The target was an ArsR/SmtB family transcription factor from Kocuria, possibly a single domain of it.

Target sequence: MSTATLTHTSALSRLGHALSDDARTRILLALREAPARPSELAGALGVSKQVMSNQLACLRGCGLVTATAEGRNVWYVLAEPRLGQALGDLLELTLTLDPDCCSAEGCTCT

Starting binder sequence: MSPAERELLKLQELFRGQFEDWVRRNPGASKAEKAANFNMLAKRHRSIVKSDPDMLAGMDAHRRGVAREHGLEREFEEFLRQQ

Structure prediction before any mutation:
């Protein structure tokens, strides 16, 4: 079993898992725009601070975001600059895809 | 490359990517609107490393270059004087 091959497959699957949740996707897209604090993200997404804390913990645990403490503030950024580029490319690709993709007969993507 | 240098490069690349992506999504933006976004991003990025003068200096040096590329150098220098 090649650990490098499994790692790459697992990394892509984890990104897909992160993107399957609307809140996590909105967090990643907000961080693509600018660094942010959890309270700002919670306010922008209209979710409680606890929900935001849980989602950020998930994204951090997956290695998609990093947190930096500065004084009493915690700042979040995308873990890699290339992730922001990749999200942008995926957005452009999905804008050309059929909007009924997951409602097609036989689709089990839910 | 040291961990600090790697972190600085990461933040420099994030900043450039965020600004230039905004410009691409806002092709009709005025110079004033571009400057406002550039300086908002600079302020937020500076807050990440507020207590680290070497990181701040490295970030500002890179941002002067990016600002020059986009015709925003005067606006960025004015922003820095207010910090």
């Amino acid at each position: 079993m090649s650990t490098a091959t499994l790692t790459h497959t697992s990394a892509l699957s984890r990104l897909g898992h992160a993107l399957s949740d609307d809140a996590r996707t909105r967090i990643l897209l907000a961080l693509r725009e600018a660094p942010a604090r959890p309270s700002e993200l919670a306010g922008a997404l209209g979710v409680s601070k606890q929900v935001m804390s849980n989602q950020l913990a998930c994204l951090r645990g997956c290695g998609l975001v990093t947190a930096t403490a500065e004084g009493r503030n915690v700042w979040y950024v995308l873990a890699e600059p290339r992730l922001g580029q990749a999200l942008g490319d995926l957005l452009e690709l999905t804008l050309t895809l059929d909007p009924d993709c997951c409602s097609a007969e036989g689709c089990t993507c839910t | 490359m040291s961990p600090a240098e790697r972190e600085l490069l990461k933040l420099q690349e994030l900043f450039r990517g965020q600004f230039e992506d905004w410009v691409r999504r806002n092709p009709g933006a005025s110079k004033a609107e571009k400057a406002a976004n550039f300086n908002m991003l600079a302020k937020r990025h500076r807050s990440i490393v507020k207590s680290d003068p070497d990181m701040l200096a490295g970030m500002d040096a890179h941002r002067r270059g990016v600002a020059r590329e986009h015709g925003l150098e005067r606006e960025f220098e004015e922003f820095l004087r207010q910090q």

All structures and effects on binding described here were computed rather than measured, and may be mistaken.

The first candidate combined Leu14Gln, in the binder's first helix, with Ser51Gly, in a loop, and was a poorer predicted binder than the start. Leu14 had rested against target Val77 and Pro81, whereas glutamine hydrogen-bonded to the backbone of target Leu78. Gly51 kept only the backbone part of serine's hydrogen bonding to target Glu70. Losing nonpolar contact may have outweighed the new bond. The start remained the working design.

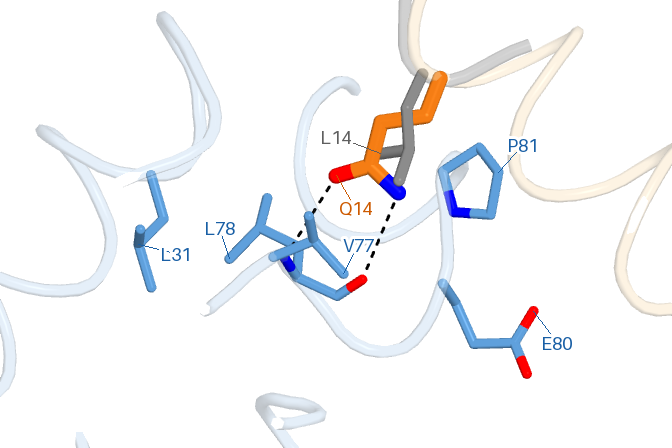
Leu14Gln near target Val77, Leu78 and Pro81, with the old side chain in gray, the new in orange and target residues in blue. Only one of the repeated predictions is pictured each time, with dashes for its possible hydrogen bonds; some don't hold up in repeat predictions, and the text doesn't count them.

Lys10Ala and Glu13Asp, both in the first helix, brought a predicted loss. Lys10 had hydrogen-bonded to target Thr66 and, like Glu13, lain against target Pro81. Alanine made no lasting contact and aspartate only grazed the proline, suggesting that the shorter side chains lacked the necessary reach.

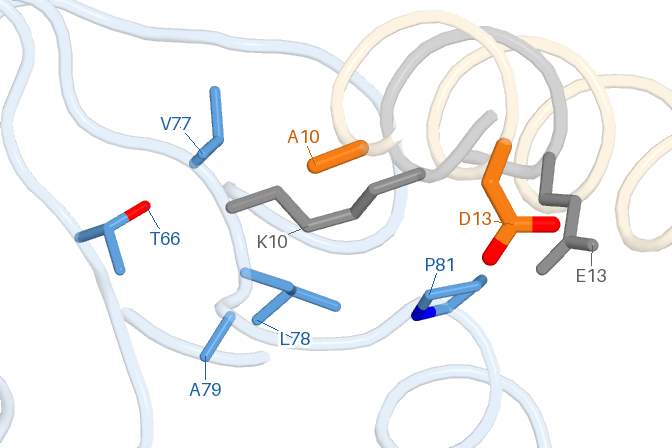
Lys10Ala and Glu13Asp near target Thr66 and Pro81.

Asp21Glu and Arg25Ala in the first helix, with Arg44Tyr in the second, were computed to be highly unfavorable. The binder could not be placed reliably, so only the old contacts offered clues. Asp21 and Arg25 had formed salt bridges with target Arg32 and Glu33, respectively. Arg44 had paired with target Glu40, hydrogen-bonded to the Pro35 backbone and lain against Pro35 and Trp75. Neither alanine nor tyrosine could supply arginine's positive charge.

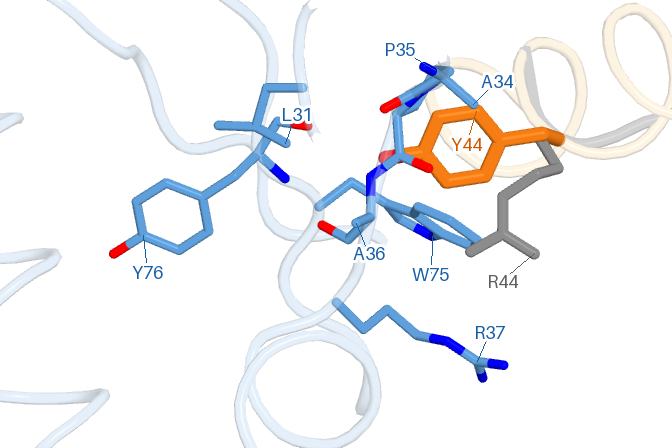
Arg44Tyr, laid onto the earlier design's pose, near target Pro35 and Trp75.

Predicted binding was sharply reduced by His45Gln and Ile48Lys in the second helix, and the binder's position was again uncertain. Both original residues had contacted target Pro35, with Ile48 also meeting Thr68 and Trp75. A charged lysine would plausibly suit this largely nonpolar patch poorly, although its effect was not separated from that of the glutamine.

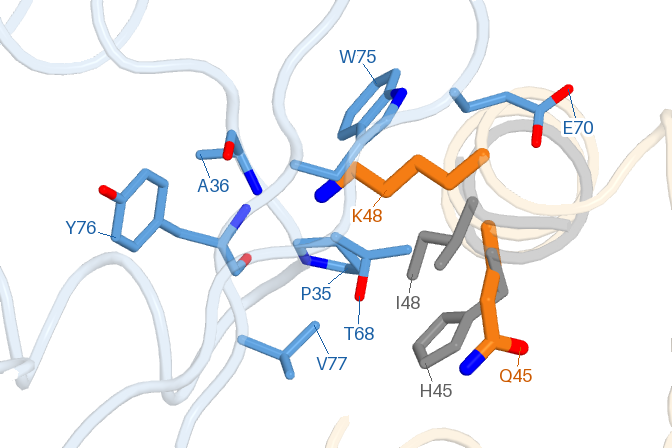
Ile48Lys and His45Gln, laid onto the earlier design's pose, near target Pro35, Thr68 and Trp75.

The next candidate carried Leu14Ala, Arg44Ser and Val49Ile, and showed a large predicted loss with no dependable binding arrangement. Val49, in the second helix, had only brushed target Glu70. The likelier causes were the shortening of Leu14, which had covered target Val77 and Pro81, and of Arg44, whose salt bridge to target Glu40 serine could not reproduce.

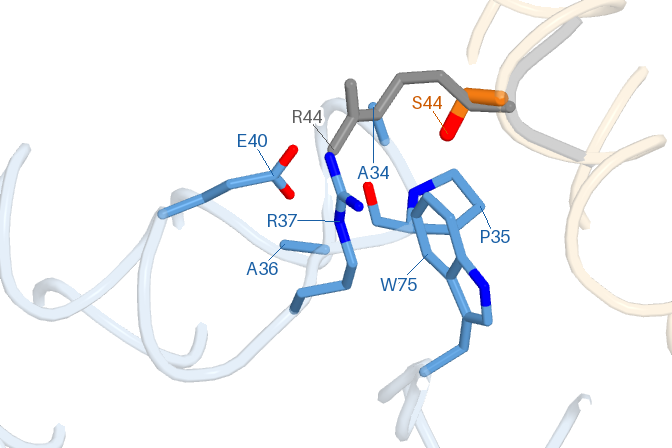
Arg44Ser, laid onto the earlier design's pose, near target Pro35, Glu40 and Trp75.

Together, Leu14Arg and Arg25Tyr were expected to hurt severely. The first substitution put a charge where leucine had met target Val77 and Pro81, and the second removed the charge that had paired with target Glu33. Either could have mattered, but the modelled complex was too uncertain to reveal new contacts.

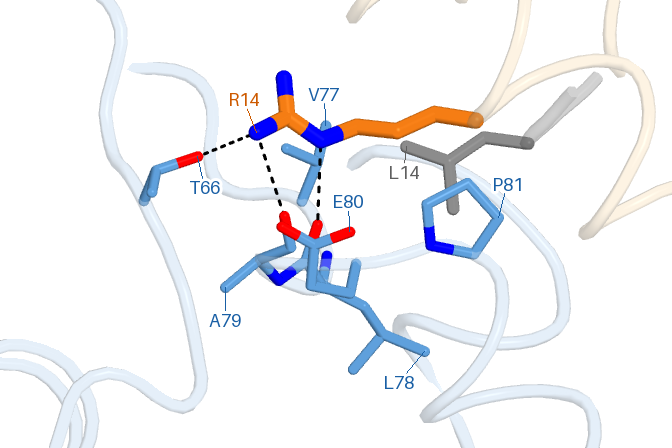
Leu14Arg near target Val77 and Pro81.

Arg25Ser, Leu41His and Lys50Leu made a much poorer predicted binder, also without a trustworthy placement. Leu41, in the second helix, had sat against target Ala34, and the loop residue Lys50 against target Glu70. The substitutions thus made a nonpolar contact more polar while removing positive charges near target Glu33 and Glu70, a possible mismatch at each site.

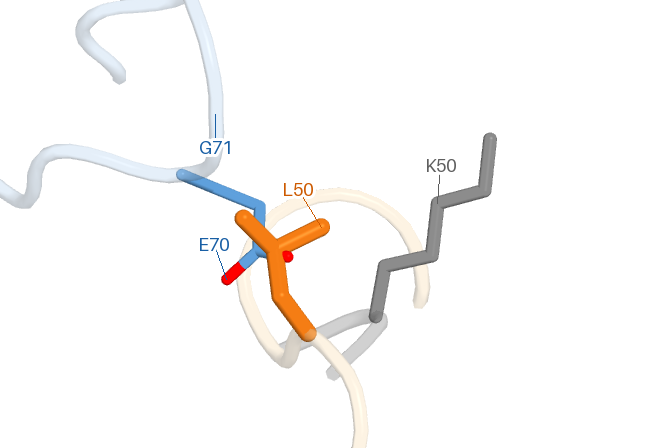
Lys50Leu, laid onto the earlier design's pose, near target Glu70 and Gly71.

A large predicted loss followed from Glu13Phe, Leu41Arg and Ser47Ala. Phe13 still met target Pro81, and Ala47, in the second helix, still met target Trp75. Arg41 exchanged leucine's contact with target Ala34 for a salt bridge and a backbone hydrogen bond to Glu33. The contacts did not readily explain so large a decline, unless the fit against Ala34 was especially valuable.

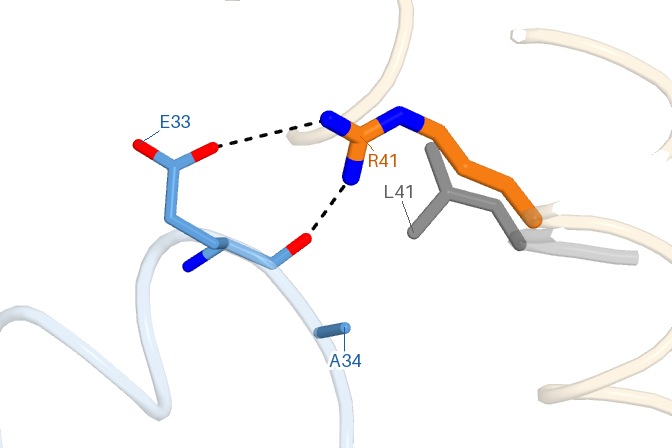
Leu41Arg near target Glu33 and Ala34.

With His45Tyr and Ser51Glu, predicted binding was improved, and this candidate became the working design. Tyrosine lay against target Pro35 as histidine had, and its larger ring may have covered the proline better. Binder Arg44 also no longer sat close to the like-charged target Arg37. Glu51, however, gave up serine's hydrogen bonds to target Glu70 and placed a negative charge beside it, so the contacts explained the gain only in part.

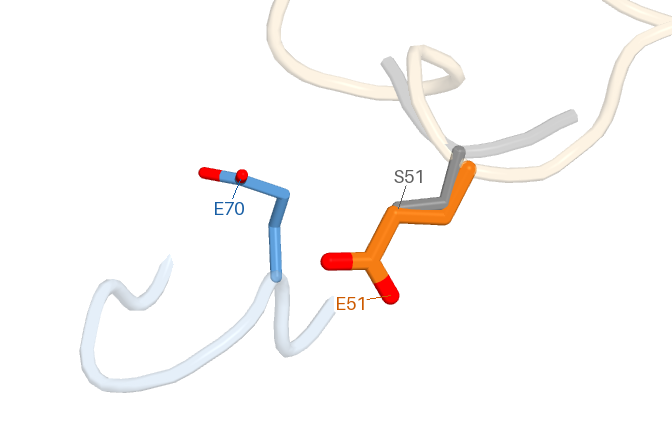
Ser51Glu near target Glu70.

On this new background, Arg44Gln and Glu51Pro were computed to be strongly unfavorable. Gln44 still touched target Pro35 but lost the hydrogen bond to its backbone, the contact with Trp75 and the salt bridge to Glu40. Pro51 removed the charge beside target Glu70 and scarcely reached that residue. The loss of arginine's network seemed the more probable cause, though proline could also have constrained the loop.

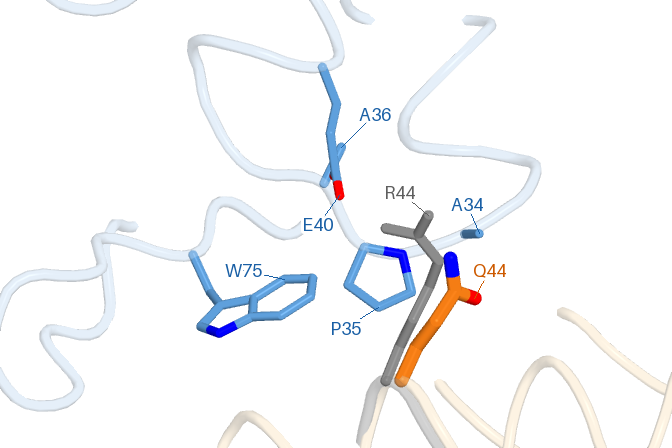
Arg44Gln near target Pro35, Glu40 and Trp75.

Leu41Ser, Tyr45Met and Ile48Ala, all along the second helix, greatly reduced predicted binding and left the binder's placement unresolved. The original side chains had together covered target Ala34, Pro35, Thr68 and Trp75. Shrinking Leu41 and Ile48 while removing the Tyr45 ring presumably left too little nonpolar surface to fit against them.

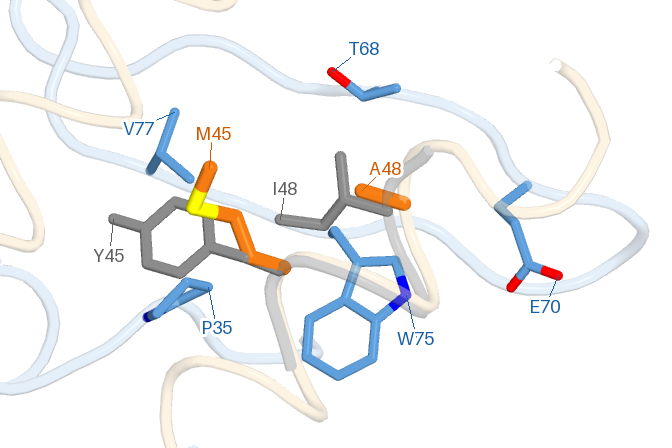
Ile48Ala and Tyr45Met, laid onto the earlier design's pose, near target Pro35, Thr68 and Trp75.

Gly17Phe, Asn37Arg and His62Phe, in the first, second and third helices respectively, gave a predicted gain and were carried into the working design. None of the original residues had made steady contact with the target. Phe17 now lay against target Arg32, Gly84 and Gln85, while binder Arg37 formed a salt bridge with target Glu33 and hydrogen-bonded to its backbone. Phe62 stayed out of contact. Nearby, Leu14 gained contact with target Glu80 and Lys10 lost contact with Pro81. The enlarged interface probably accounted for the gain, but no single substitution could be credited.

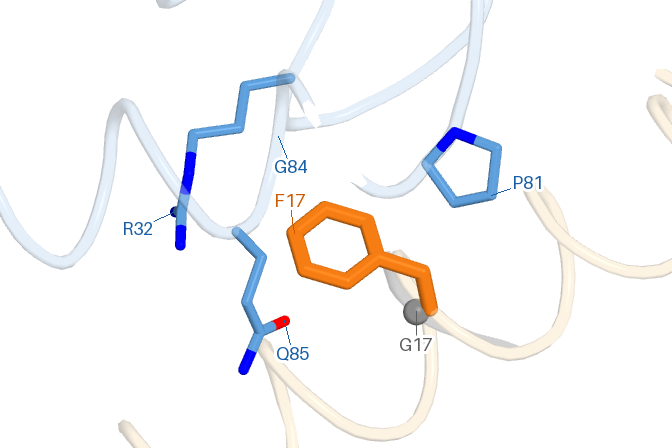
Gly17Phe near target Arg32, Gly84 and Gln85.

The combination of Arg37Glu, Tyr45Met and Ile48Val was expected to hurt greatly, and yielded no reliable model of the complex. Reversing the charge at binder position 37 would turn attraction to target Glu33 into repulsion. Methionine and the smaller valine may also have covered target Pro35 and its surroundings less fully.

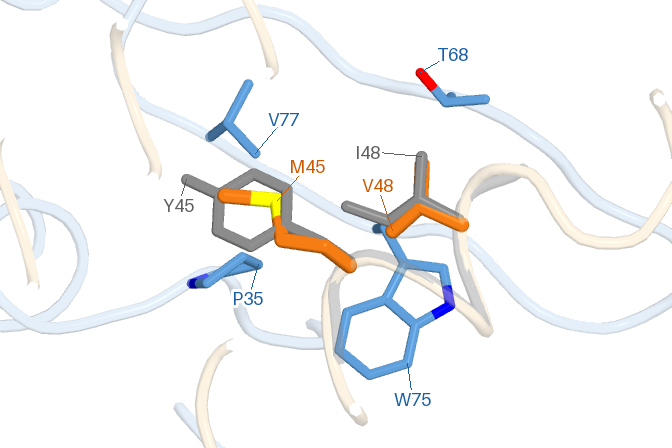
Ile48Val and Tyr45Met, laid onto the earlier design's pose, near target Pro35, Thr68 and Trp75.

Phe17Glu and Asp21Glu produced a poorer predicted binder. The ring's contact with target Arg32, Gly84 and Gln85 gave way to glancing contact with Pro81 and Gln85. Glu21 kept aspartate's charge but not its salt bridge to target Arg32, suggesting that a negative charge near this arginine was not enough without suitable geometry.

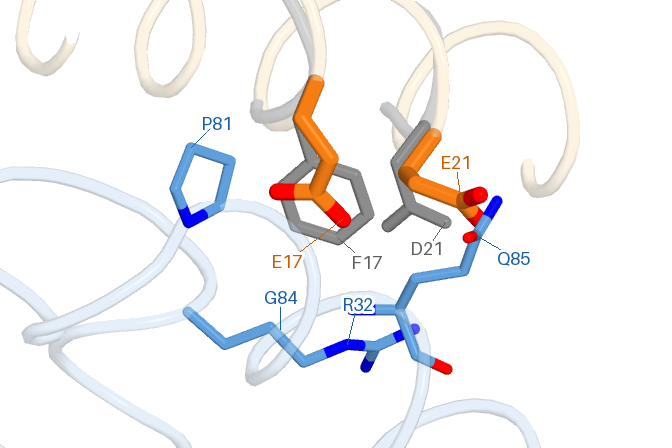
Phe17Glu and Asp21Glu near target Arg32, Pro81 and Gln85.

For Leu14Tyr, Leu41Gln and Arg44Lys, the predicted loss was large. Tyr14 kept leucine's contacts and added hydrogen bonds to the target backbone from Leu78 to Glu80. However, Gln41 lost hold of target Ala34, and Lys44, while still paired with target Glu40, lost the Trp75 contact and the hydrogen bond to Pro35. Contacts also shifted along the first helix, where Phe17 left target Arg32 and Arg24 paired with target Asp89. The new polar bonds apparently did not compensate for the disturbed fit.

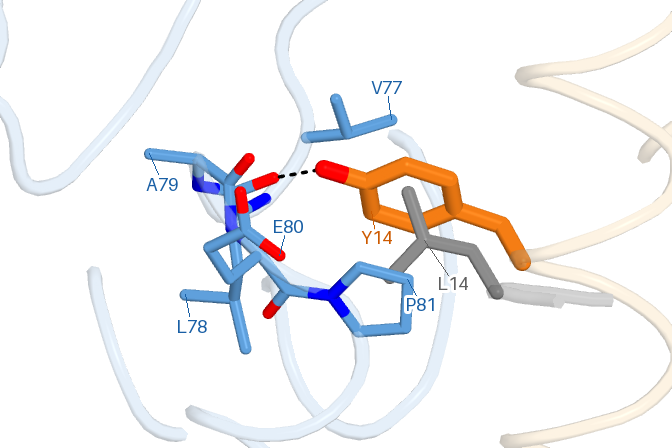
Leu14Tyr near target Val77, Leu78, Ala79, Glu80 and Pro81.

Arg37Lys, Leu41Glu and Tyr45Trp were computed to be very unfavorable. Lys37 did not maintain arginine's bonds to target Glu33, and Glu41 left target Ala34 to sit at the edge of the like-charged Glu33. Trp45 kept contact with target Pro35 and extended to Val77, so the loss more plausibly arose at the other two positions.

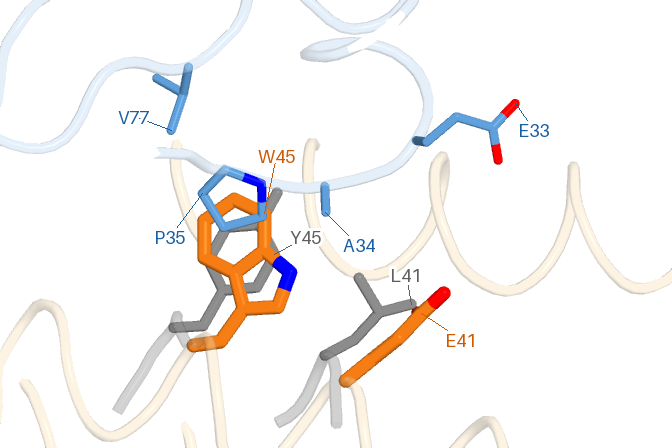
Leu41Glu and Tyr45Trp near target Glu33, Ala34, Pro35 and Val77.

The best design overall therefore carried Gly17Phe, Asn37Arg, His45Tyr, Ser51Glu and His62Phe. It was a far better predicted binder than the start, with a confidently modelled interface.

Final binder sequence: MSPAERELLKLQELFRFQFEDWVRRNPGASKAEKAARFNMLAKRYRSIVKEDPDMLAGMDAFRRGVAREHGLEREFEEFLRQQ

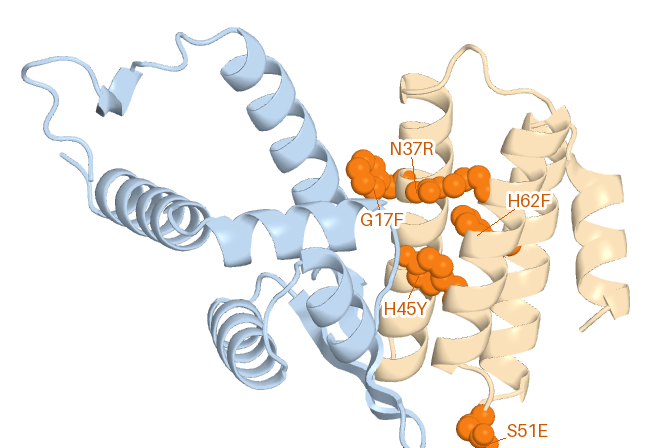
The final complex, with the target in pale blue, the binder in pale orange and the side chains that differ from the start as orange spheres.

Since substitutions were always tested in groups, the preferences at individual positions remained inferences. The predictions favored a binder whose first two helices presented well-fitted nonpolar side chains: Leu14 against target Val77 and Pro81, Phe17 against Arg32, Gly84 and Gln85, Leu41 against Ala34, and Tyr45 and Ile48 around Pro35, with Ile48 also reaching Thr68 and Trp75. Around these, they favored complementary charges of the right shape: Asp21 for target Arg32, arginines at binder positions 25 and 37 for target Glu33, and Arg44 for target Glu40, the Pro35 backbone and Trp75. Long side chains at binder positions 10 and 13 appeared useful for reaching target Thr66 and Pro81, while the value of Glu51 and Phe62 was unclear.

The predictions disfavored smaller, polar or charged replacements for the nonpolar residues, even where these added hydrogen bonds or a salt bridge, and acidic side chains facing target Glu33. Keeping the charge was no safeguard either, as every candidate that exchanged arginine for lysine or aspartate for glutamate lost modelled contacts at that position and was a poorer predicted binder.